Scientist: How does an antibody grip a loop that mixes acidic side chains, greasy ones and exposed backbone? That is the problem at this site on a GTP-binding protein from Cytophagales.

The target is: MKEKRKNLLKYAGEISSPVIKQDDIKKWESDAVKSVNDHFAQKFNEIKNEYSKLIDEFKWNDLVYKSNYSFKPIQGKTYHLYQKEDEKKSLFLSIIGPDEWDMLYIGSFNLMSNNKWEKIDE

The starting Fv is: VH: QVQLQETGGGLVQPGGSMKISCVTSGFTLSKYAMSWVRQSPGKGLEWVAEIRRKYKDYTTYYAPSVKGRFTVSRDDSQNMVYLQMNNLRAEDTGIYYCAQGSLDSPAMEYWGQGTTVTVSS VL: DIVLTQTPLTLPVSPGQRATISCRASQSLGDDGPLLFNWYQQKPGQPPKLLVHAASTLASGVPARFSGSGSGTDFTLTIHPVEPEDFATYYCQQKHKRLTTFGGGTKLEIK

Folding the sequences together gives this model.
């Protein structure tokens, strides 16, 4: 980026001469720029992954809080989200797991102490 | 209205085989788990077998007293549930009900009128 | 296998009184998962009818005079007040690790 103007040896130069090894400087700059670009790409990917996780967490919480439940969920307990096979395709929570009946299963969630629903992978 | 009708019962000798059927109507069979429950004067109600819907891979479960001898199956396109009973014993005698699994709980909500199986020499 | 023991085997009551039917499980239910415990009513010549699921939730169309309670090993079905149409046999039922068992039945009789 910057040091194209520094293609001279100190003042030995060509006086300076010149021995400005144009190919050596270009190779160093190319390698250095690639290394810097790789660093920023890695940081971008880390941020992208964290953003994706946050969006997923929001989607699950929005879905669970919009579902039907006629009880007050208990923190630390696991609940299961299902879809009814009706015209509205209503969602509901139940303590009954997917191995105990034949409702259309969406996922299992634990209510955390901060009232965030955490999806349990099975 | 949900209707379940068991058929195919009768007299069979010990060691024999019999297949009974449940004809269903008034609901979409493919959305439900289905069960067989039998009843005898001496033992009351005894669960026999369960078969889950296609979405659950038609998974089956059996009471220990019949496991290895009985096979539950279904044909959703014909609204039929079957129970193949092999190596029958006197203690298998009773009225056999088919029952529809509930959508509100893991329970048997609707029952047929039953078919009588008698295992006697 | 989980054994369900119902008491009494026969319960004579008069219409208008309270009937209490007990069901005891050979091991605690619902400790490692949901409590899958049901009550059924059966009248002579008829198939069983679901009354209560999840130990305490009334099935659709079941009158409020029926109530279920209990946890662990001890479960109760209460009928108050008993009506003439309630004279029947009552069965408890549990489901655990995908296996289902029934109690032996309690016959509610007119006193």
């Amino acid at each position: 980026m910057k040091e194209k103007r520094k293609n001279l040896l100190k003042y030995a130069g060509e006086i300076s001469s010149p021995v400005i090894k144009q190919d050596d400087i270009k190779k160093w700059e190319s390698d250095a720029v690639k290394s810097v670009n790789d660093h920023f790409a890695q940081k971008f990917n880390e941020i992208k992954n964290e953003y994706s996780k946050l969006i997923d967490e929001f989607k699950w919480n929005d879905l669970v809080y919009k579902s039907n439940y006629s009880f007050k969920p208990i923190q630390g307990k696991t609940y299961h989200l299902y879809q009814k096979e009706d015209e509205k395709k209503s969602l509901f929570l139940s303590i009954i797991g997917p191995d105990e009946w034949d409702m259309l299963y969406i996922g299992s969630f634990n209510l955390m102490s901060n009232n965030k629903w955490e999806k349990i992978d099975e | 209205q949900v209707q379940l009708q068991e058929t195919g019962g009768g007299l069979v000798q010990p060691g024999g085989s019999m297949k009974i059927s449940c004809v269903t109507s008034g609901f979409t069979l493919s959305k439900y788990a289905m069960s067989w429950v039998r009843q005898s004067p001496g033992k009351g109600l005894e669960w026999v077998a369960e078969i889950r819907r296609k979405y659950k891979d038609y998974t089956t479960y059996y009471a220990p007293s019949v496991k290895g001898r009985f096979t539950v199956s279904r044909d959703d396109s014909q609204n039929m549930v079957y129970l193949q009973m092999n190596n029958l014993r006197a203690e298998d005698t009773g009225i056999y009900y088919c029952a529809q699994g509930s959508l509100d709980s893991p329970a048997m909500e609707y029952w047929g009128q039953g078919t009588t199986v008698t295992v006697s020499s | 296998d989980i054994v369900l023991t119902q008491t009494p085997l026969t319960l004579p009551v008069s219409p208008g009184q309270r009937a209490t039917i007990s069901c005891r499980a050979s091991q605690s239910l619902g400790d490692d998962g949901p409590l899958l415990f049901n009550w059924y009513q059966q009248k002579p010549g008829q198939p069983p009818k679901l009354l209560v699921h999840a130990a305490s939730t009334l099935a659709s169309g079941v009158p409020a005079r029926f109530s279920g309670s209990g946890s662990g090993t001890d479960f109760t079905l209460t009928i108050h007040p008993v009506e003439p149409e309630d004279f029947a046999t009552y069965y408890c039922q549990q489901k655990h690790k995908r296996l289902t068992t029934f109690g032996g039945g309690t016959k509610l009789e007119i006193k």

Colleague: The structures and binding outcomes here are all predictions, with no affinity measurements behind them. Numbering is sequential along each chain. Binder residues carry VH or VL, and all others are the target's.

Scientist: VH Arg53, in CDR-H2, forms a salt bridge with target Glu85 and hydrogen-bonds to Asp102. Rate VH Arg53 to Ile as positive, negative or null for affinity.

Colleague: Strongly negative, by prediction. No reliable bound structure emerges, perhaps because isoleucine offers neither the charge nor the side-chain hydrogen bonding.

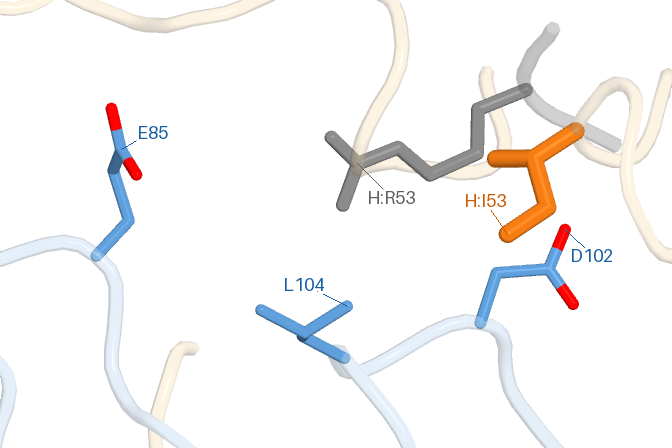
VH Arg53 to Ile, with the old side chain gray, the new one orange, and target Glu85, Asp102 and Leu104 blue. Each close-up shows one of several predicted models, with close polar atoms joined by dashes; the text counts only contacts that most of the models share.

Scientist: Nearby, VH Tyr55 touches target Leu104 and bonds to the Tyr105 backbone, while VH Lys56 bonds to the Pro98 backbone. VH Tyr55 to Trp with VH Lys56 to Tyr: gain, loss or wash?

Colleague: A predicted gain, and this becomes the parent sequence. VH Trp55 keeps the old contacts. VH Tyr56 lies against Pro98, Asp102 and Tyr105 and hydrogen-bonds to the backbone of Met103 and Tyr105. A ring with a polar tip plausibly suits this mixed surface, though neither mutation can take sole credit.

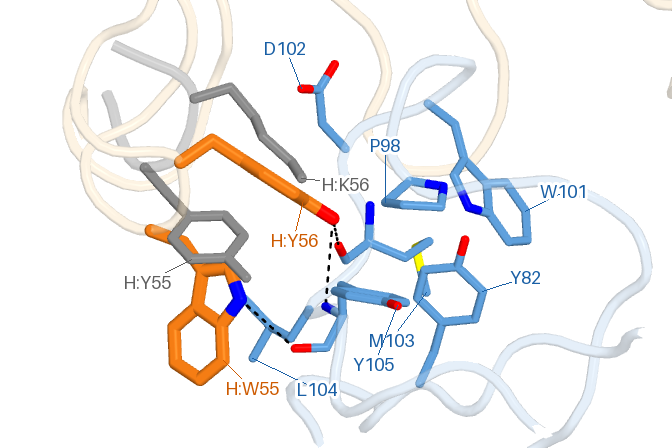
VH Tyr55 to Trp and VH Lys56 to Tyr, beside target Pro98 and Trp101 through Tyr105.

Scientist: VH Tyr56 has those contacts, while VH Pro106, in CDR-H3, grazes target Glu100. Would VH Tyr56 to Ile with VH Pro106 to Val improve our hit?

Colleague: No, a large predicted setback, with no dependable placement on the target. Losing the ring and hydroxyl may matter, but the two mutations aren't separated.

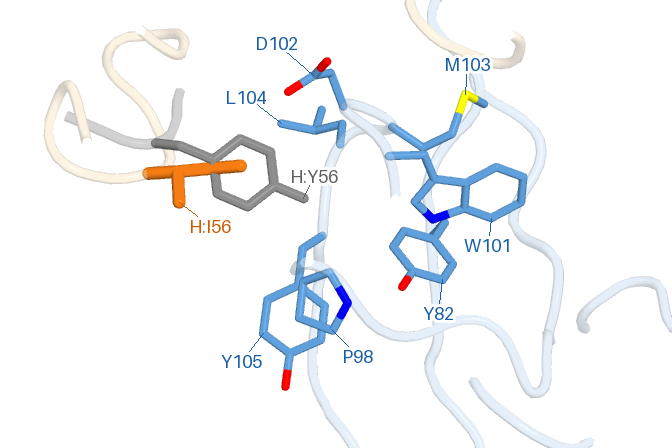
VH Tyr56 to Ile, near target Pro98, Asp102 and Tyr105.

Scientist: VL Pro34, in CDR-L1, rests on target Ile96 and Glu100. Should VL Pro34 to Arg count as a downgrade or an upgrade?

Colleague: A predicted downgrade. Despite the site's acidity, the arginine finds no lasting partner, and a backbone bond between VH Leu103 and Asp102 disappears. Positive charge apparently needs suitable placement.

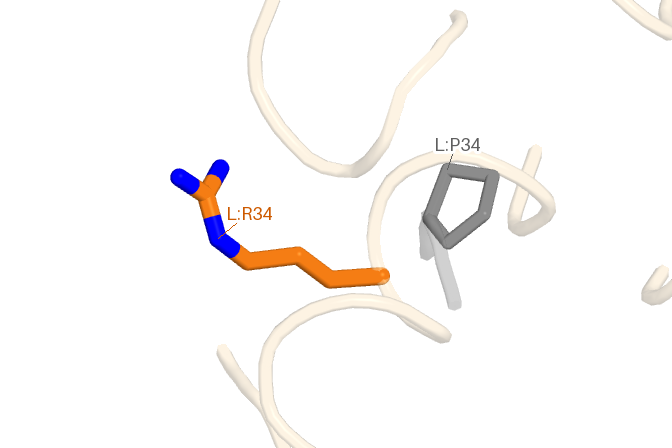
VL Pro34 to Arg, with the old binder laid onto the new pose and no target residue close enough to draw.

Scientist: VH Asp104, in CDR-H3, sits against target Trp101. How do you rate VH Asp104 to Phe?

Colleague: Negative, the prediction says. The ring touches both Trp101 and Met103, but VH Leu103 again loses its backbone bond to Asp102. The added bulk may shift the loop.

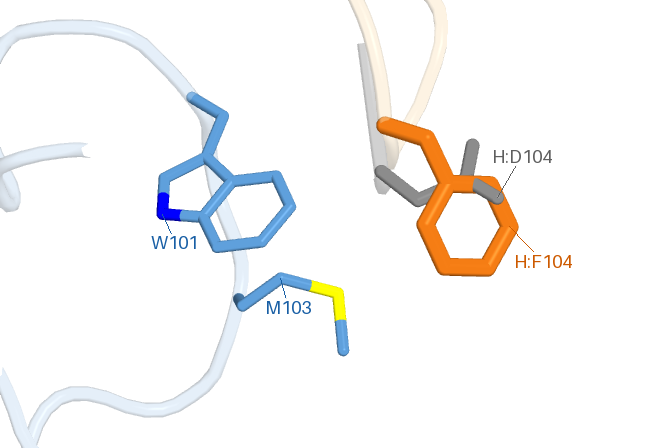
VH Asp104 to Phe, beside target Trp101 and Met103.

Scientist: In the parent sequence, VH Arg53 pairs with target Glu85, bonds to the Asp102 backbone and leans on Leu104. Quick check on VH Arg53 to Tyr: gain, loss or wash?

Colleague: A computed loss. Tyrosine keeps the backbone bond and the Leu104 contact, but not the salt bridge. VH Lys31 picks up Glu85, which apparently doesn't compensate.

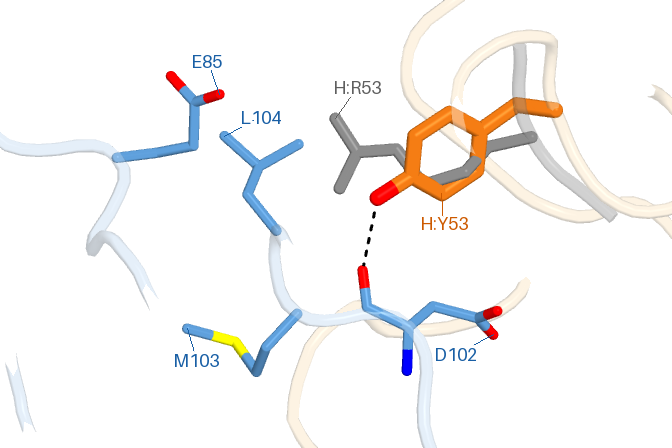
VH Arg53 to Tyr, near target Glu85, Asp102, Met103 and Leu104.

Scientist: VH Leu103 bonds backbone to backbone with target Asp102 and Met103. Would VH Leu103 to Thr, plus VH Arg53 to Glu at the Glu85 contact, improve on the parent sequence?

Colleague: No, a major predicted setback, leaving no trustworthy structure. Repulsion between the new glutamate and Glu85 is a reasonable guess, though the threonine may contribute.

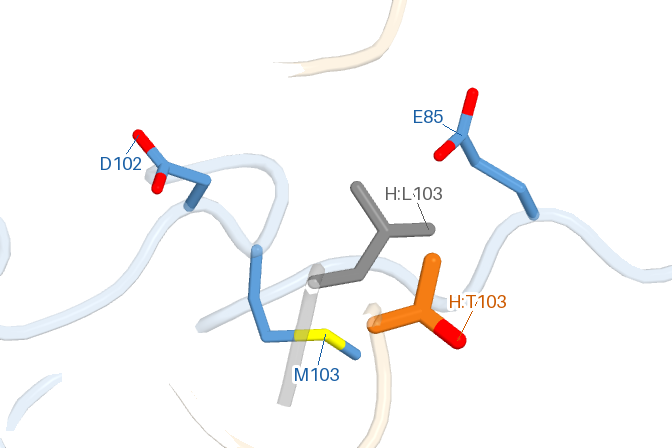
VH Leu103 to Thr, with the mutant laid onto the earlier design's pose, near target Glu85, Asp102 and Met103.

Scientist: Take VH Arg53 to Gly with VL Pro34 to Ile, changing the partners of target Glu85 and Ile96. Upgrade or downgrade?

Colleague: A steep downgrade, as modelled. Neither new residue holds a contact. Others appear, including VL Asp32 against Ile95, but they seem poor substitutes.

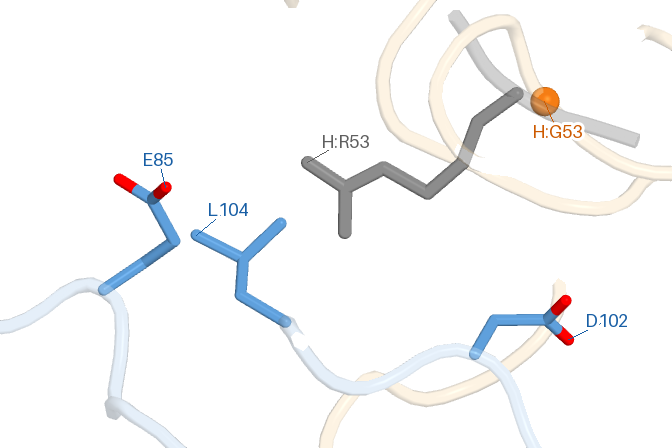
VH Arg53 to Gly, near target Glu85, Asp102 and Leu104.

Scientist: Now rate that same VH Arg53 to Gly together with VH Asp104 to Glu, at the contact with target Trp101.

Colleague: Strongly negative in the prediction, with no convincing complex to inspect. Removal of the arginine, shared with the previous mutant, is the likelier cause but isn't isolated.

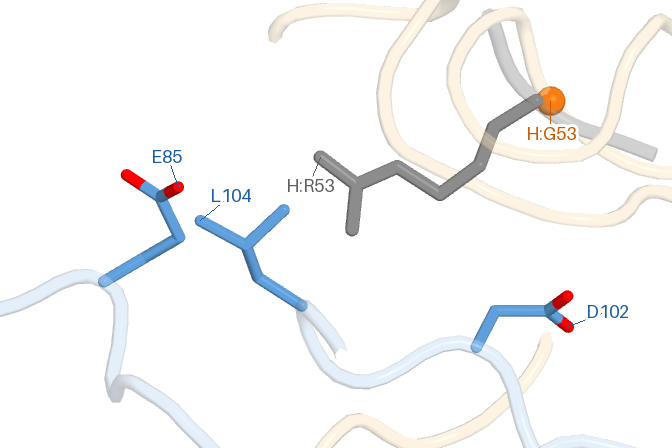
VH Arg53 to Gly, shown with target Glu85, Asp102 and Leu104.

Scientist: VL Leu36, in CDR-L1, touches target Glu100. VL Leu36 to Ala, with VH Arg53 to Asn at the salt bridge: gain, loss or wash?

Colleague: A large predicted loss. Asparagine still bonds to Asp102 but misses Glu85 and Leu104, and alanine makes no stable contact. VH Trp55 and VH Leu103 also lose bonds to the target's backbone. Both replacements may simply be too short.

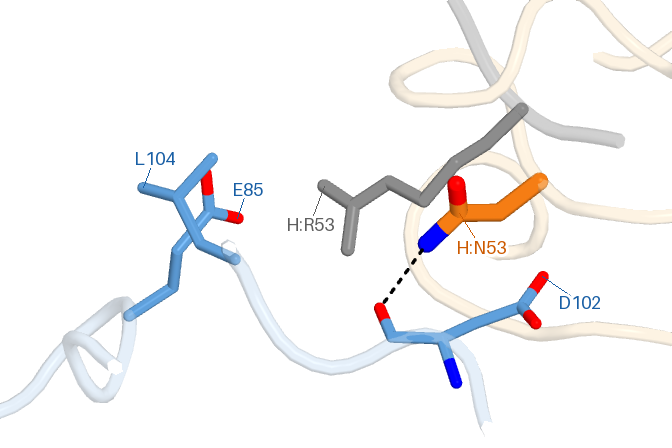
VH Arg53 to Asn, near target Glu85, Asp102 and Leu104.

Scientist: VH Pro106 only brushes target Glu100. Would VH Pro106 to Leu improve our hit?

Colleague: No, it's predicted to be a lateral change, so the parent sequence stays. Leucine reaches Trp101 and Asp102, while VL Arg98 stops packing against Asp99. These changes may cancel.

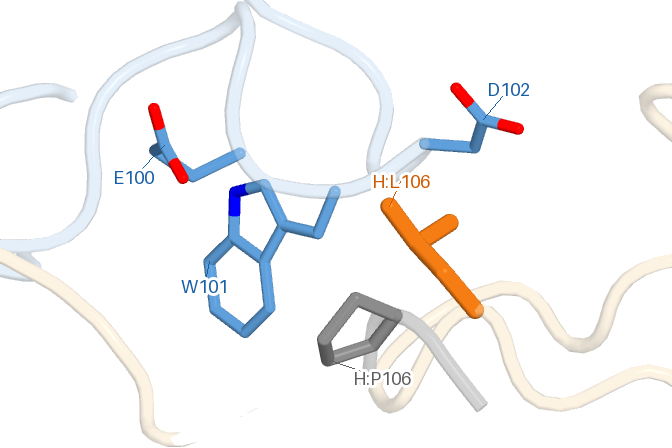
VH Pro106 to Leu, beside target Glu100, Trp101 and Asp102.

Scientist: Back at the contact with target Glu85, Asp102 and Leu104, is VH Arg53 to Val a downgrade or an upgrade?

Colleague: A severe predicted downgrade. Valine contacts only Asp102, and VH Trp55 and VH Leu103 lose their bonds to the target's backbone. As with isoleucine, a short branched hydrocarbon seems unable to replace arginine's reach and charge.

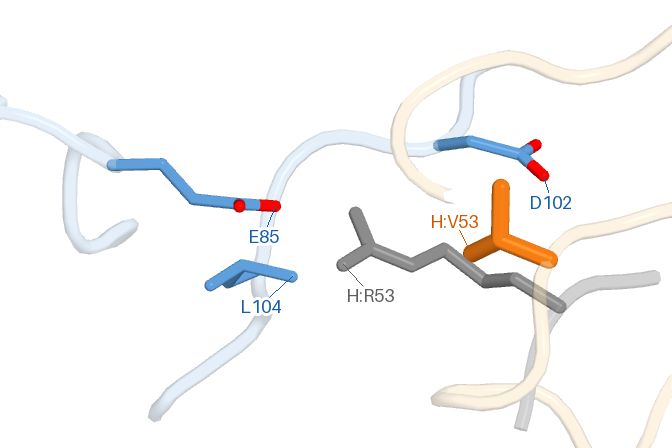
VH Arg53 to Val, near target Glu85, Asp102 and Leu104.

Scientist: VH Tyr56 and VH Leu103 both hydrogen-bond to the target loop's backbone. Rate VH Tyr56 to Phe with VH Leu103 to Thr.

Colleague: Negative, as computed. Phenylalanine keeps only the packing against Asp102, and threonine just skims Trp101 and Met103. Both positions lose their hydrogen bonds, as does VH Trp55, so the missing hydroxyl may be only part of the reason.

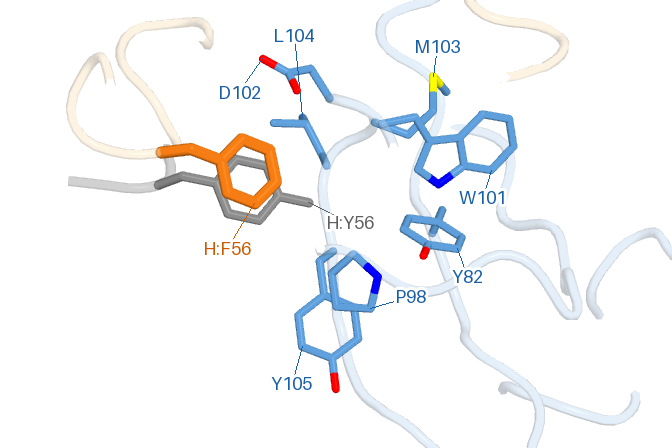
VH Tyr56 to Phe, near target Pro98, Asp102, Met103 and Tyr105.

Scientist: At those same backbone contacts, VH Tyr56 to Ser with VH Leu103 to Ile: gain, loss or wash?

Colleague: A heavy predicted loss, without a credible binding arrangement. Both mutants that strip the ring from VH Tyr56 fare worse than the one with phenylalanine. That suggests the ring matters, although each carries another mutation.

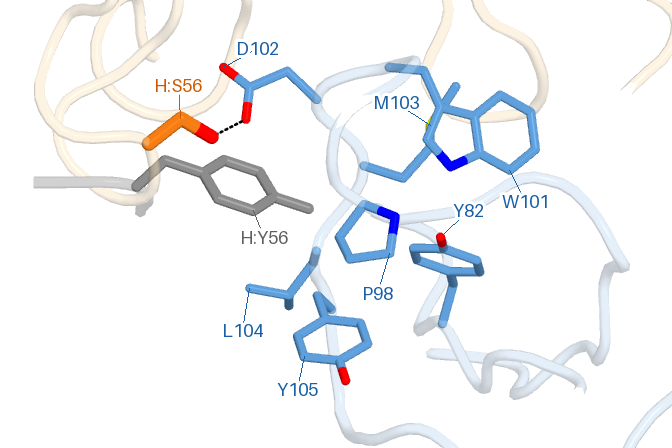
VH Tyr56 to Ser, near target Pro98, Asp102, Met103 and Tyr105.

Scientist: VL Leu36 rests against target Glu100. Would swapping the parent sequence for the VL Leu36 to Trp mutant improve our hit?

Colleague: Yes, a predicted improvement, and it becomes the parent sequence. Tryptophan spans Ile96, Glu100 and Trp101 and hydrogen-bonds to the Glu100 backbone. Its broad ring and NH donor probably suit greasy side chains beside exposed backbone. Elsewhere, VH Lys31 gains a salt bridge with Glu85.

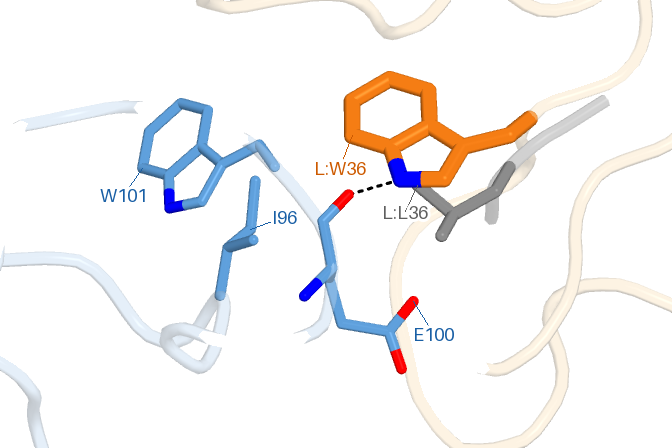
VL Leu36 to Trp, beside target Ile96, Glu100 and Trp101.

Scientist: VH Asp104 now touches target Trp101 and Met103, and VH Arg53 keeps its contacts. Is VH Arg53 to Thr with VH Asp104 to Gly an upgrade or a downgrade?

Colleague: A predicted downgrade. Threonine has no persistent contact, and glycine hardly reaches Trp101 and Met103. Either loss could be responsible.

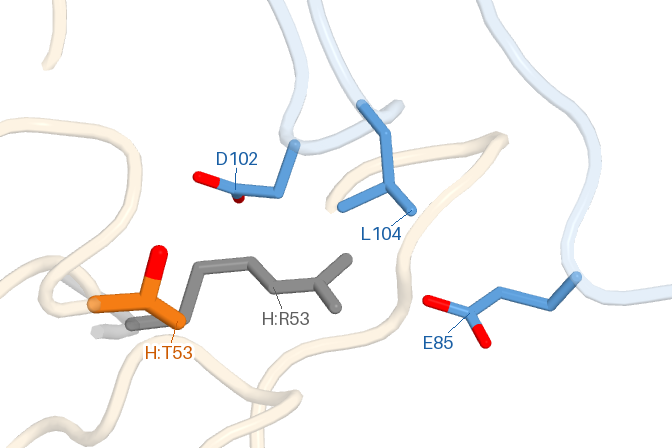
VH Arg53 to Thr, near target Glu85, Asp102 and Leu104.

Scientist: Which design comes out best overall?

Colleague: The one carrying VH Tyr55 to Trp, VH Lys56 to Tyr and VL Leu36 to Trp. It is predicted to be far better than the start, with moderate confidence in its interface.

Its sequence is: VH: QVQLQETGGGLVQPGGSMKISCVTSGFTLSKYAMSWVRQSPGKGLEWVAEIRRKWYDYTTYYAPSVKGRFTVSRDDSQNMVYLQMNNLRAEDTGIYYCAQGSLDSPAMEYWGQGTTVTVSS VL: DIVLTQTPLTLPVSPGQRATISCRASQSLGDDGPLWFNWYQQKPGQPPKLLVHAASTLASGVPARFSGSGSGTDFTLTIHPVEPEDFATYYCQQKHKRLTTFGGGTKLEIK

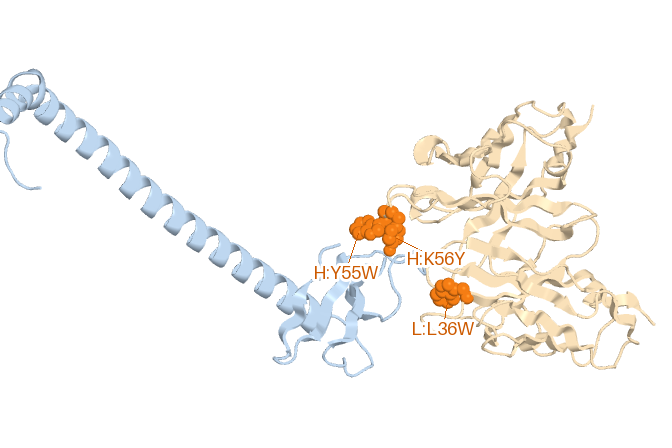
The final complex, with the target pale blue, the binder pale orange and side chains that differ from the start as orange spheres.

Scientist: So what does this target want from a binder?

Colleague: The predictions favor well-placed positive charges and aromatic rings that also hydrogen-bond. VH Arg53 pairs with Glu85, and every mutant replacing it fares worse. VH Arg52 and VL Arg98 meet Asp99 and Asp102, though neither is tested by mutation. VH Trp55, VH Tyr56 and VL Trp36 cover the loop's greasy parts while bonding to its backbone.

They also favor preserving the backbone bond from VH Leu103 to Asp102, while VH Pro106 tolerates leucine. They argue against arginine in place of VL Pro34, phenylalanine in place of VH Asp104 and, less directly, removing the ring or hydroxyl of VH Tyr56.